Reshaping a minibinder against an EthD family reductase

Let us begin with the surface the binder covered: a patch of loops on an EthD family reductase from Haloarculaceae, where acidic side chains surrounded a methionine. The binder was a helical protein of 86 residues. Every structure and outcome here came from computation, and none was measured.

The target: MYKLVVFLEKQADMTHDEFLEHWHGPHVEMAKEMPNLQKYVTSVPVDPEESMYDGIAELYFESLADAEEAGESDLQEEAIEDSKTFLSQVPADRMFVEPIVQLDETE

The starting binder: GFEEEMEKVEEAMAALGMSEIQRQKVARESGRAVARMRENGEGEEEYAELARKARAMVIYARENGISPKEAQKAVRVFLAREKRAR

Structure prediction before any mutation:
């Protein structure tokens, strides 16, 4: 299992609520259609005023090839264009990771 | 040059009471602004002038009782060079 981690910085003239409304509304609704996407999690900072980023998106893929195919899709192009309407950094800062569990005591 | 002028911006932001995170967000915005200016053929003197204007905004905020939060937002909006349909 591989994961794309995306770090979102909202445009300076947007409020936190305006950012969340667009991000968790039309942006996420579109992004759910990403090819090969297995799991999609967004995280909101506990203290937005003291956080470097305004959100984190985590997109899970079965393989790197699946993630590469998604990144070349028309859907990805649409996501980039939408990002220009509400993010300060486009494309957003991002990294592909292979999660390595060091402890899991959750149920 | 630009680097020297940005050091003065950093000093002014700290004196106003901006947190380290707030100052880093301004720095990131300035980096994006410089990148756009470079794409447009501008150079070091233009970047330095941008920094001087940003510093003036922070000083104005201090002199007029504008909060660190509001000042950080105003400076970032300026650096973003928002284009509004007029």

From the binder's second helix, I21, Q24, K25 and R28 gathered around target M52. Binder R28 and R32 formed salt bridges with target E9, while the binder's own acidic E29 lay close by. From the fourth helix, K69, R76 and R84 paired with target E49, E9 and D13, respectively. A script chose the swaps, making each on the best design so far.

1. We start with R84I, in the fourth helix, which came out about level in the prediction. The arginine had paired with target D13, whereas isoleucine found no lasting partner. That salt bridge was apparently dispensable in this setting, and the starting design stayed in place.

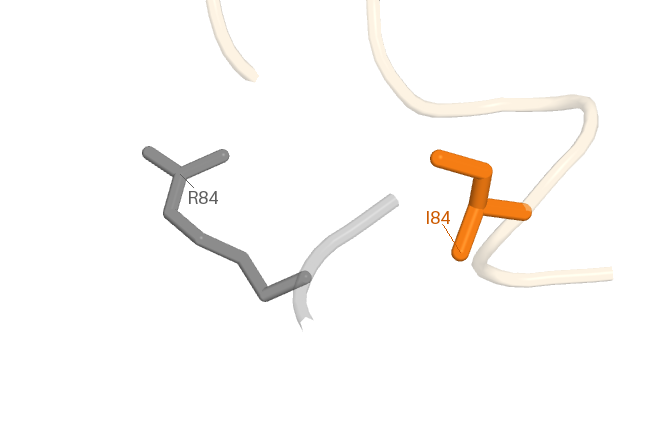
R84I, with the old binder laid onto the new pose, the old side chain gray and the new one orange; target residues, blue in other close-ups, are too distant to be drawn. Throughout, dashed lines are the polar contacts of just the one model drawn; the discussion ignores those that don't recur across predictions.

2. K73R and R76T together made little predicted difference. Position 73 lost its faint touch on target A12. Threonine at 76 gave up the salt bridge to target E9 and only grazed A12, and binder Q24 slipped off target M52. So R76 also looked replaceable, though neither swap was kept.

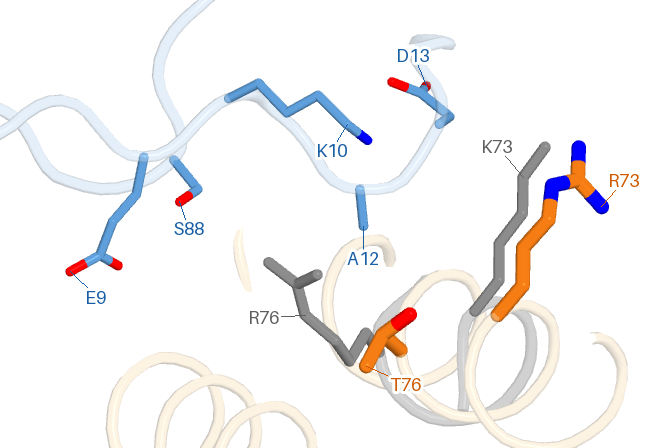
R76T and K73R, with target E9, K10, A12, D13 and S88.

3. Now to the second helix, where R28Y was predicted to bind far more weakly. Arginine had bridged target E9 and D93 while lying against M52; with tyrosine, the binder could not be placed reliably. A ring can offer packing, but this acidic spot probably needed the positive charge.

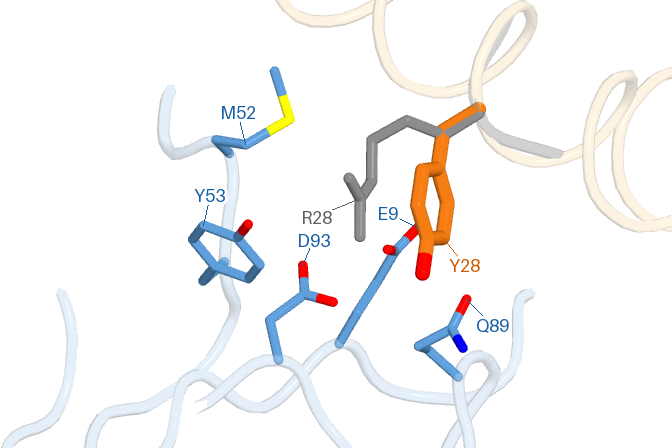
R28Y laid onto the earlier design's pose, with target E9, M52 and D93.

4. S19A with R28K came out far behind in the prediction. No dependable pose remained. Alanine removed the hydroxyl with which loop residue S19 could hydrogen-bond to target E50. Lysine kept the charge at 28 but lacked arginine's broad, forked tip. Either loss could have been responsible.

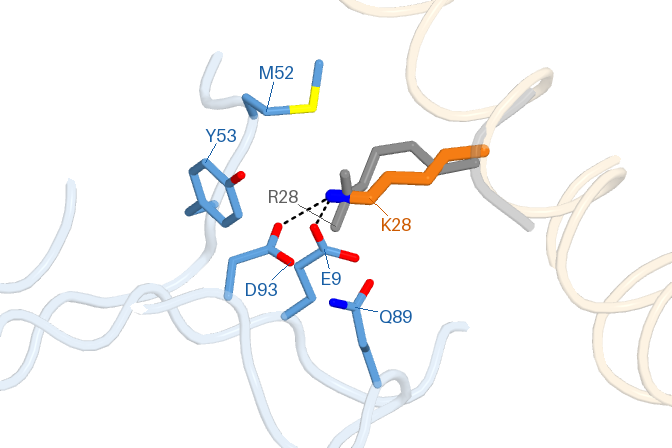
R28K, with target E9, M52, Y53, Q89 and D93.

5. With R32Q and R76N, predicted binding became much weaker and the pose uncertain. Both arginines had paired with target E9, and R32 had also hydrogen-bonded to target Q89 and the backbone of S88. Because step 2 had tolerated losing R76, suspicion fell mainly on position 32.

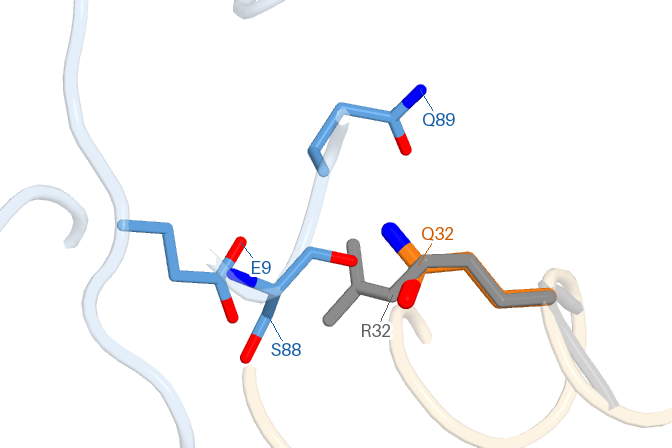
R32Q laid onto the earlier design's pose, with target E9, S88 and Q89.

6. I21K and R76W fell far behind in the prediction, leaving no clear binding arrangement. I21 had rested against target E50 and M52, and R76 against A12. Lysine may have spoiled the nonpolar contact with methionine, or tryptophan may have been too bulky near target E9; this step could not separate them.

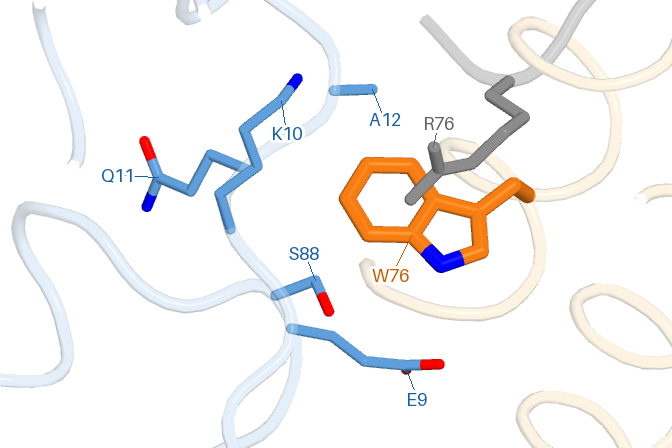
R76W, with target E9, K10, Q11, A12 and S88.

7. What about R32I alone? It was predicted to bind much more weakly, with no trustworthy pose. A short, branched hydrocarbon could reproduce neither the salt bridge to target E9 nor the hydrogen bonds to S88 and Q89. This suggested that position 32 needed reach and a polar tip.

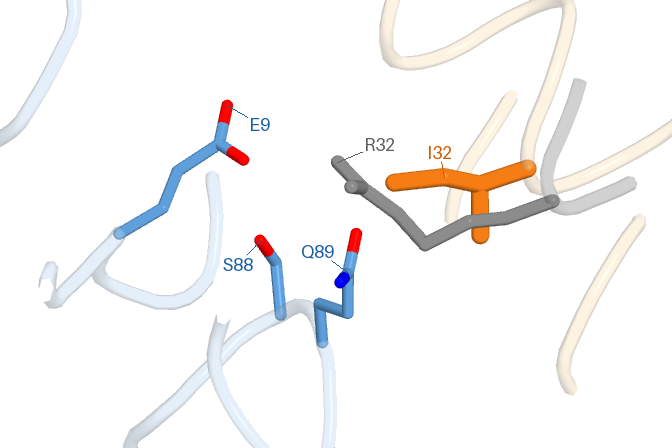
R32I, with target E9, S88 and Q89.

8. K25Y with R32N also finished far behind in the prediction, its placement unresolved. K25 had hydrogen-bonded to the backbone of target S51 and leaned on M52. Tyrosine may have fitted poorly there, and asparagine at 32 was probably too short to span target E9 and Q89. The starting binder remained the best design so far.

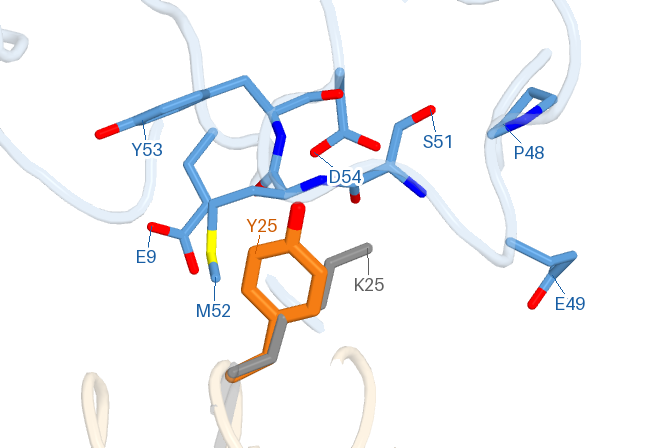
K25Y laid onto the earlier design's pose, with target P48, S51, M52 and Y53.

9. Q24M and K69V came out ahead in the prediction. Methionine at 24 lay against target M52 as glutamine had, plausibly offering a better nonpolar match. Valine at 69 still touched target E49, without the salt bridge. Elsewhere, binder Q22 gained a hydrogen bond to target E50 and R28 settled against target E9, while binder R32 and R76 lost their packing against target S88 and A12, respectively. Neither swap could claim the gain alone, and both were carried forward.

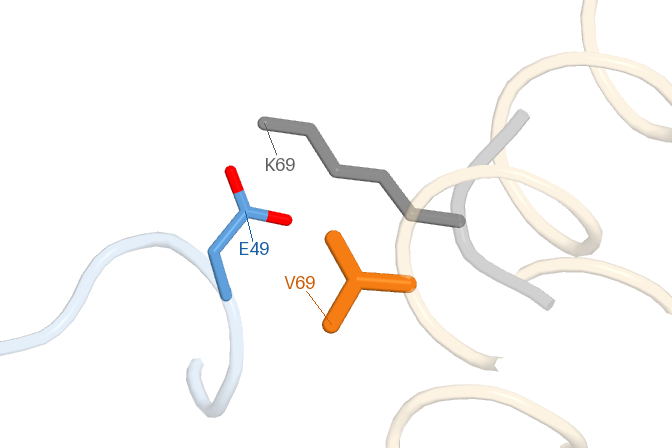
K69V, with target E49.

10. On this new background, I21L with R28Q was predicted to bind far more weakly. I21 had nestled against target E50, S51 and M52, while R28 had paired with target E9 and hydrogen-bonded to the backbone of M52. The variant had no convincing pose. Given step 3, losing arginine was the likelier cause, although leucine's different shape may have contributed.

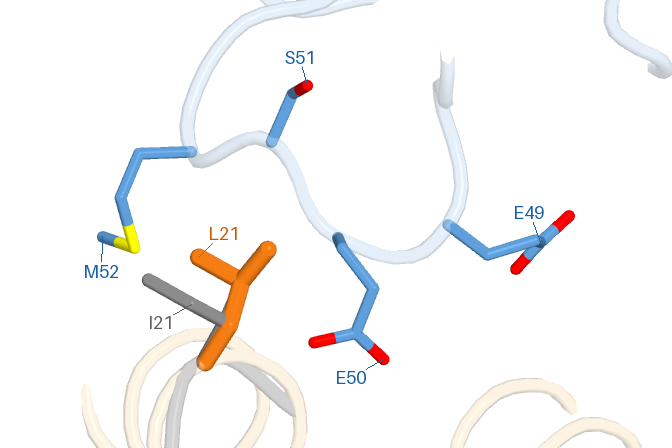
I21L laid onto the earlier design's pose, with target E49, E50, S51 and M52.

11. Next came E29Q with R32Y, and predicted binding tightened. Glutamine removed a negative charge beside target E9 and only brushed the surface. Tyrosine replaced the salt bridge at 32 with hydrogen bonds to target E9 and Q89, and lay against those residues and S88. Notice that it offered reach and a polar tip without a charge. Relief of repulsion, the ring's fit or both may have helped, and this became the best design so far.

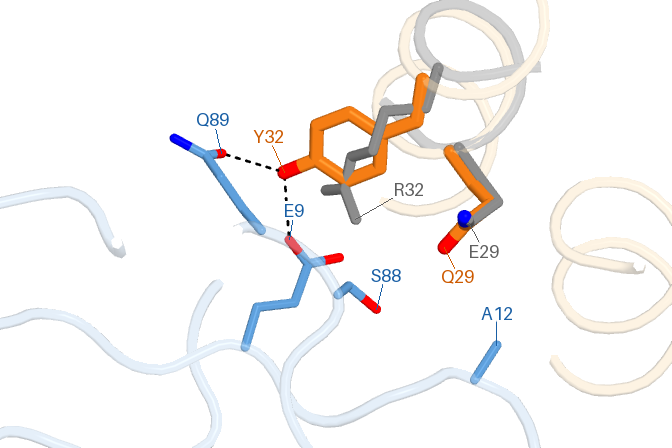
R32Y and E29Q, with target E9, A12, S88 and Q89.

12. K83R, alone in the fourth helix, moved ahead in the prediction. Lysine had made no lasting contact, but arginine hydrogen-bonded to the backbone of target S88, probably thanks to its longer reach. Binder R84 also regained its salt bridge with target D13, although R76 now sat near the similarly charged target K10. The swap was kept.

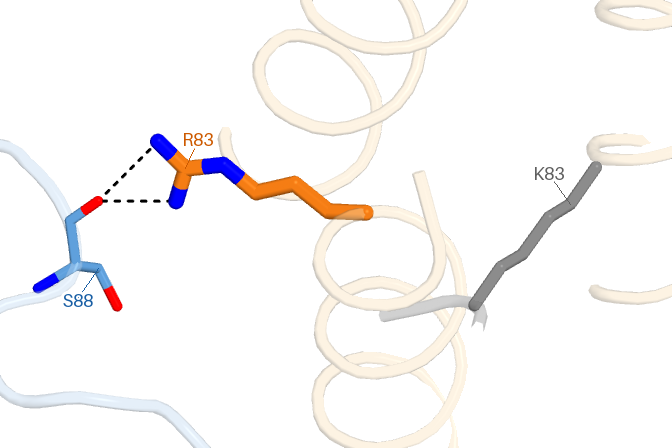
K83R, with the old binder laid onto the new pose and target S88 drawn.

13. I21V and I59E left the prediction essentially unchanged. Valine covered target E50, S51 and M52 just as isoleucine had, and binder K25 gained contact with M52. Position 59, in the third helix, had no steady target partner before or after. The smaller branched side chain seemed adequate at 21, but neither swap was retained.

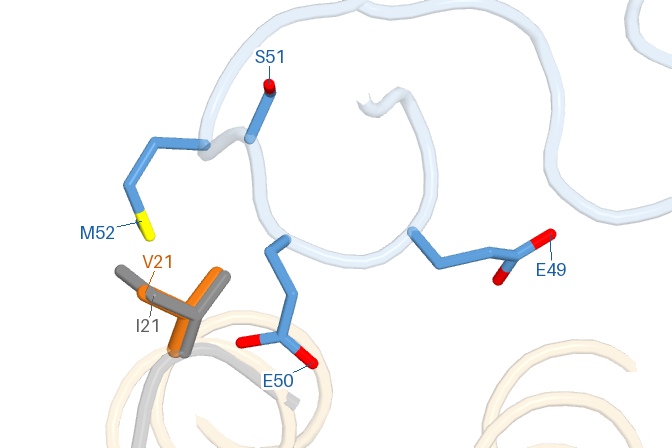
I21V, with target E49, E50, S51 and M52.

14. Pairing I21V with K73R produced roughly a tie in the prediction. Valine again preserved the contacts at 21, and arginine maintained the salt bridge that K73 by then made with target E49. Binder Q72 gained a hydrogen bond to E49, K25 met target M52, and R76 no longer sat near target K10. These changes brought no clear advantage, and the step 12 design stood.

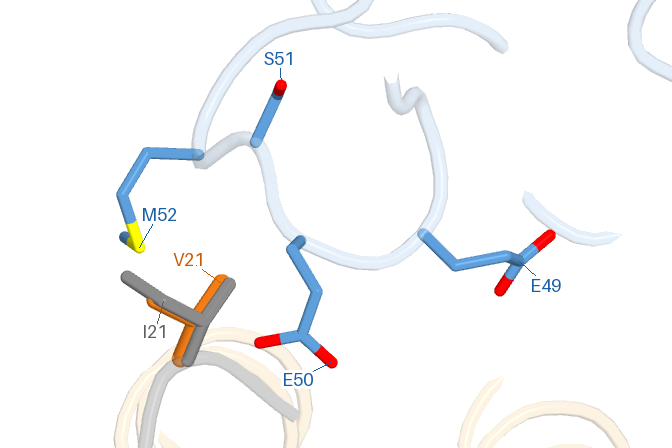
I21V, shown with target E49, E50, S51 and M52.

15. V69E with Q72F was predicted to bind much more weakly, and no reliable pose emerged. Both original residues had only skimmed target E49, so lost contacts explained little. Glutamate may have been repelled by E49, or phenylalanine may have crowded this edge of the interface.

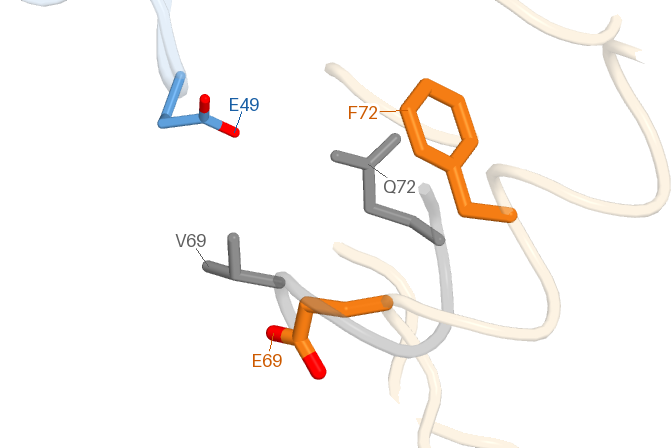
V69E and Q72F, with target E49.

16. For K25Y with Q72M, the prediction put the design far behind and left its position in doubt. K25 had hydrogen-bonded to the backbone of target P48 and S51, whereas Q72 had scarcely met target E49. Losing the lysine seemed the likelier problem, though K25Y was never tested alone.

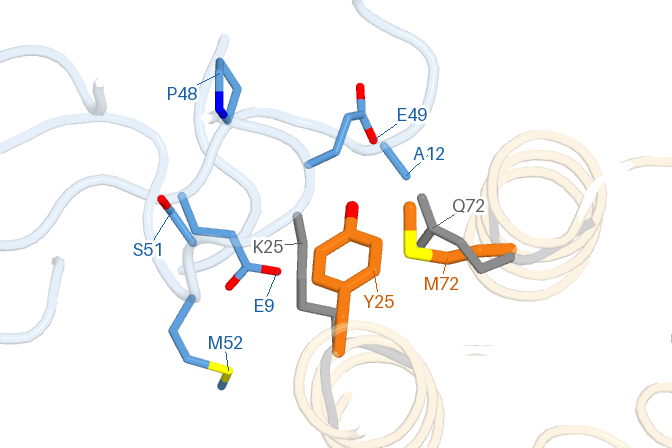
K25Y and Q72M laid onto the earlier design's pose, with target P48, E49, S51 and M52.

17. Y32R and R84K sharply weakened predicted binding. The restored arginine formed a salt bridge with target E9 and hydrogen bonds to S88 and Q89, but of tyrosine's packing it kept only that against Q89. Lysine at 84 lost the bridge to target D13. Step 1 hinted that the ring mattered more, though it had tested position 84 in a different background.

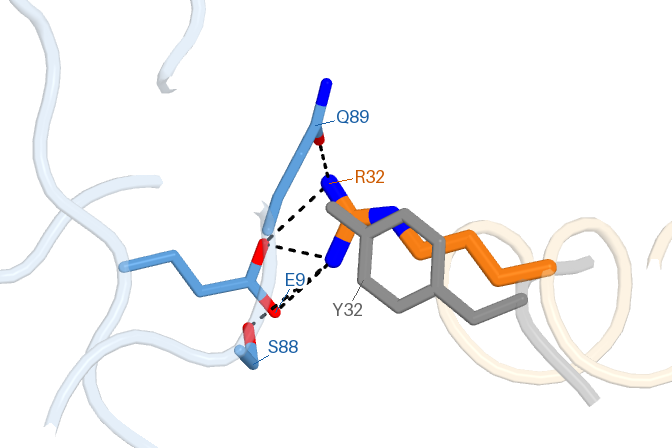
Y32R, with target E9, S88 and Q89.

18. Y32F with A80L came out far behind in the prediction. Phenylalanine still lay against target S88 and Q89, but lost contact with E9 and the hydrogen bond to Q89. Leucine at 80 pressed against target A12 and D13, where alanine had hardly reached A12. Binder Q29 gained a hydrogen bond to target E9, and R28 gained bonds to target Q89 and D93 while losing its E9 packing and its bond to the M52 backbone. The missing hydroxyl was a plausible cause, but so was leucine's added bulk.

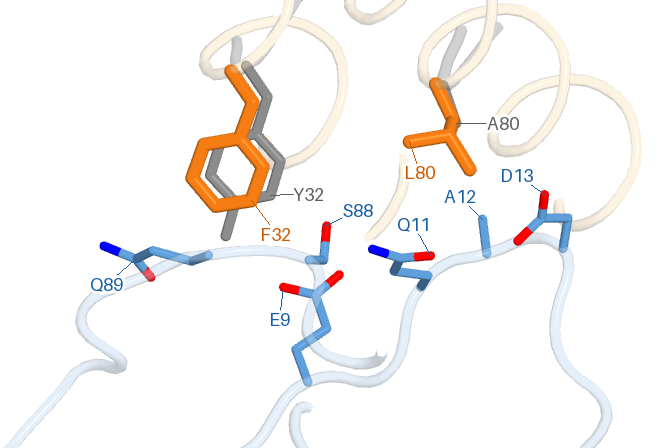
Y32F and A80L, with target E9, A12, D13, S88 and Q89.

19. R28Y together with Y32W was predicted to bind far more weakly, without a credible pose. Both original side chains had held target E9. R28Y had already been damaging alone, so we learned little about tryptophan, which was larger than tyrosine and lacked its hydroxyl. Neither swap was kept.

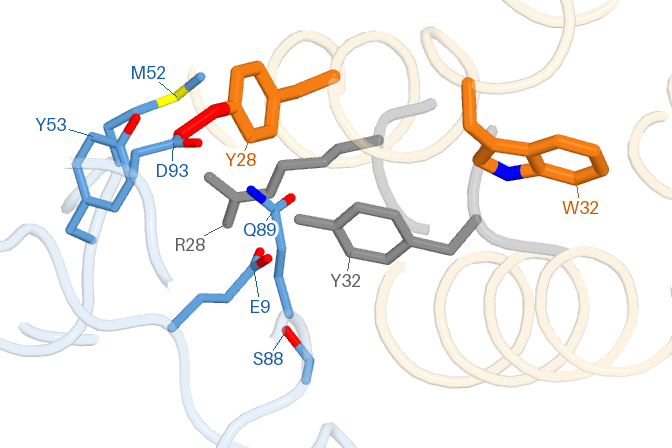
R28Y and Y32W, with target E9, M52, S88, Q89 and D93.

The best design overall was therefore the one from step 12, carrying Q24M, E29Q, R32Y, K69V and K83R. It came out far ahead of the start in the prediction, with a confidently modelled interface.

Its sequence: GFEEEMEKVEEAMAALGMSEIQRMKVARQSGYAVARMRENGEGEEEYAELARKARAMVIYARENGISPVEAQKAVRVFLARERRAR

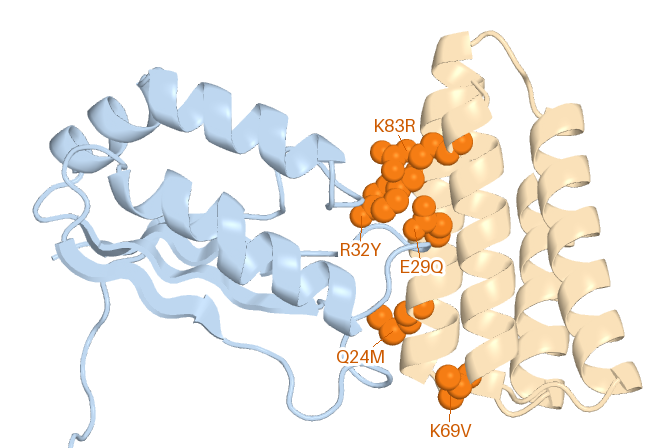
The whole final complex, with the target pale blue, the binder pale orange and side chains that differ from the start as orange spheres.

So what did this target want? The predictions favored a second helix with arginine at 28, engaging target E9 and M52, and tyrosine at 32, combining packing with hydrogen bonds across target E9, S88 and Q89. That tyrosine's gain came together with a neutral glutamine at 29. Around target M52, they favored isoleucine or valine at binder position 21, lysine at 25 to reach the target backbone, and methionine at 24, which arrived with valine at 69. On the fourth helix, they favored arginine at 83, reaching the backbone of target S88, while the starting salt bridges from 76 and 84 appeared expendable.

The predictions argued most directly against tyrosine in place of R28 and a short nonpolar residue at 32. Paired swaps added less certain warnings against other replacements at 28 or 32, a charge at 21, a ring at 25 and an acid near target E49. Even on this acidic surface, they favored the fit and reach of each side chain over positive charge alone.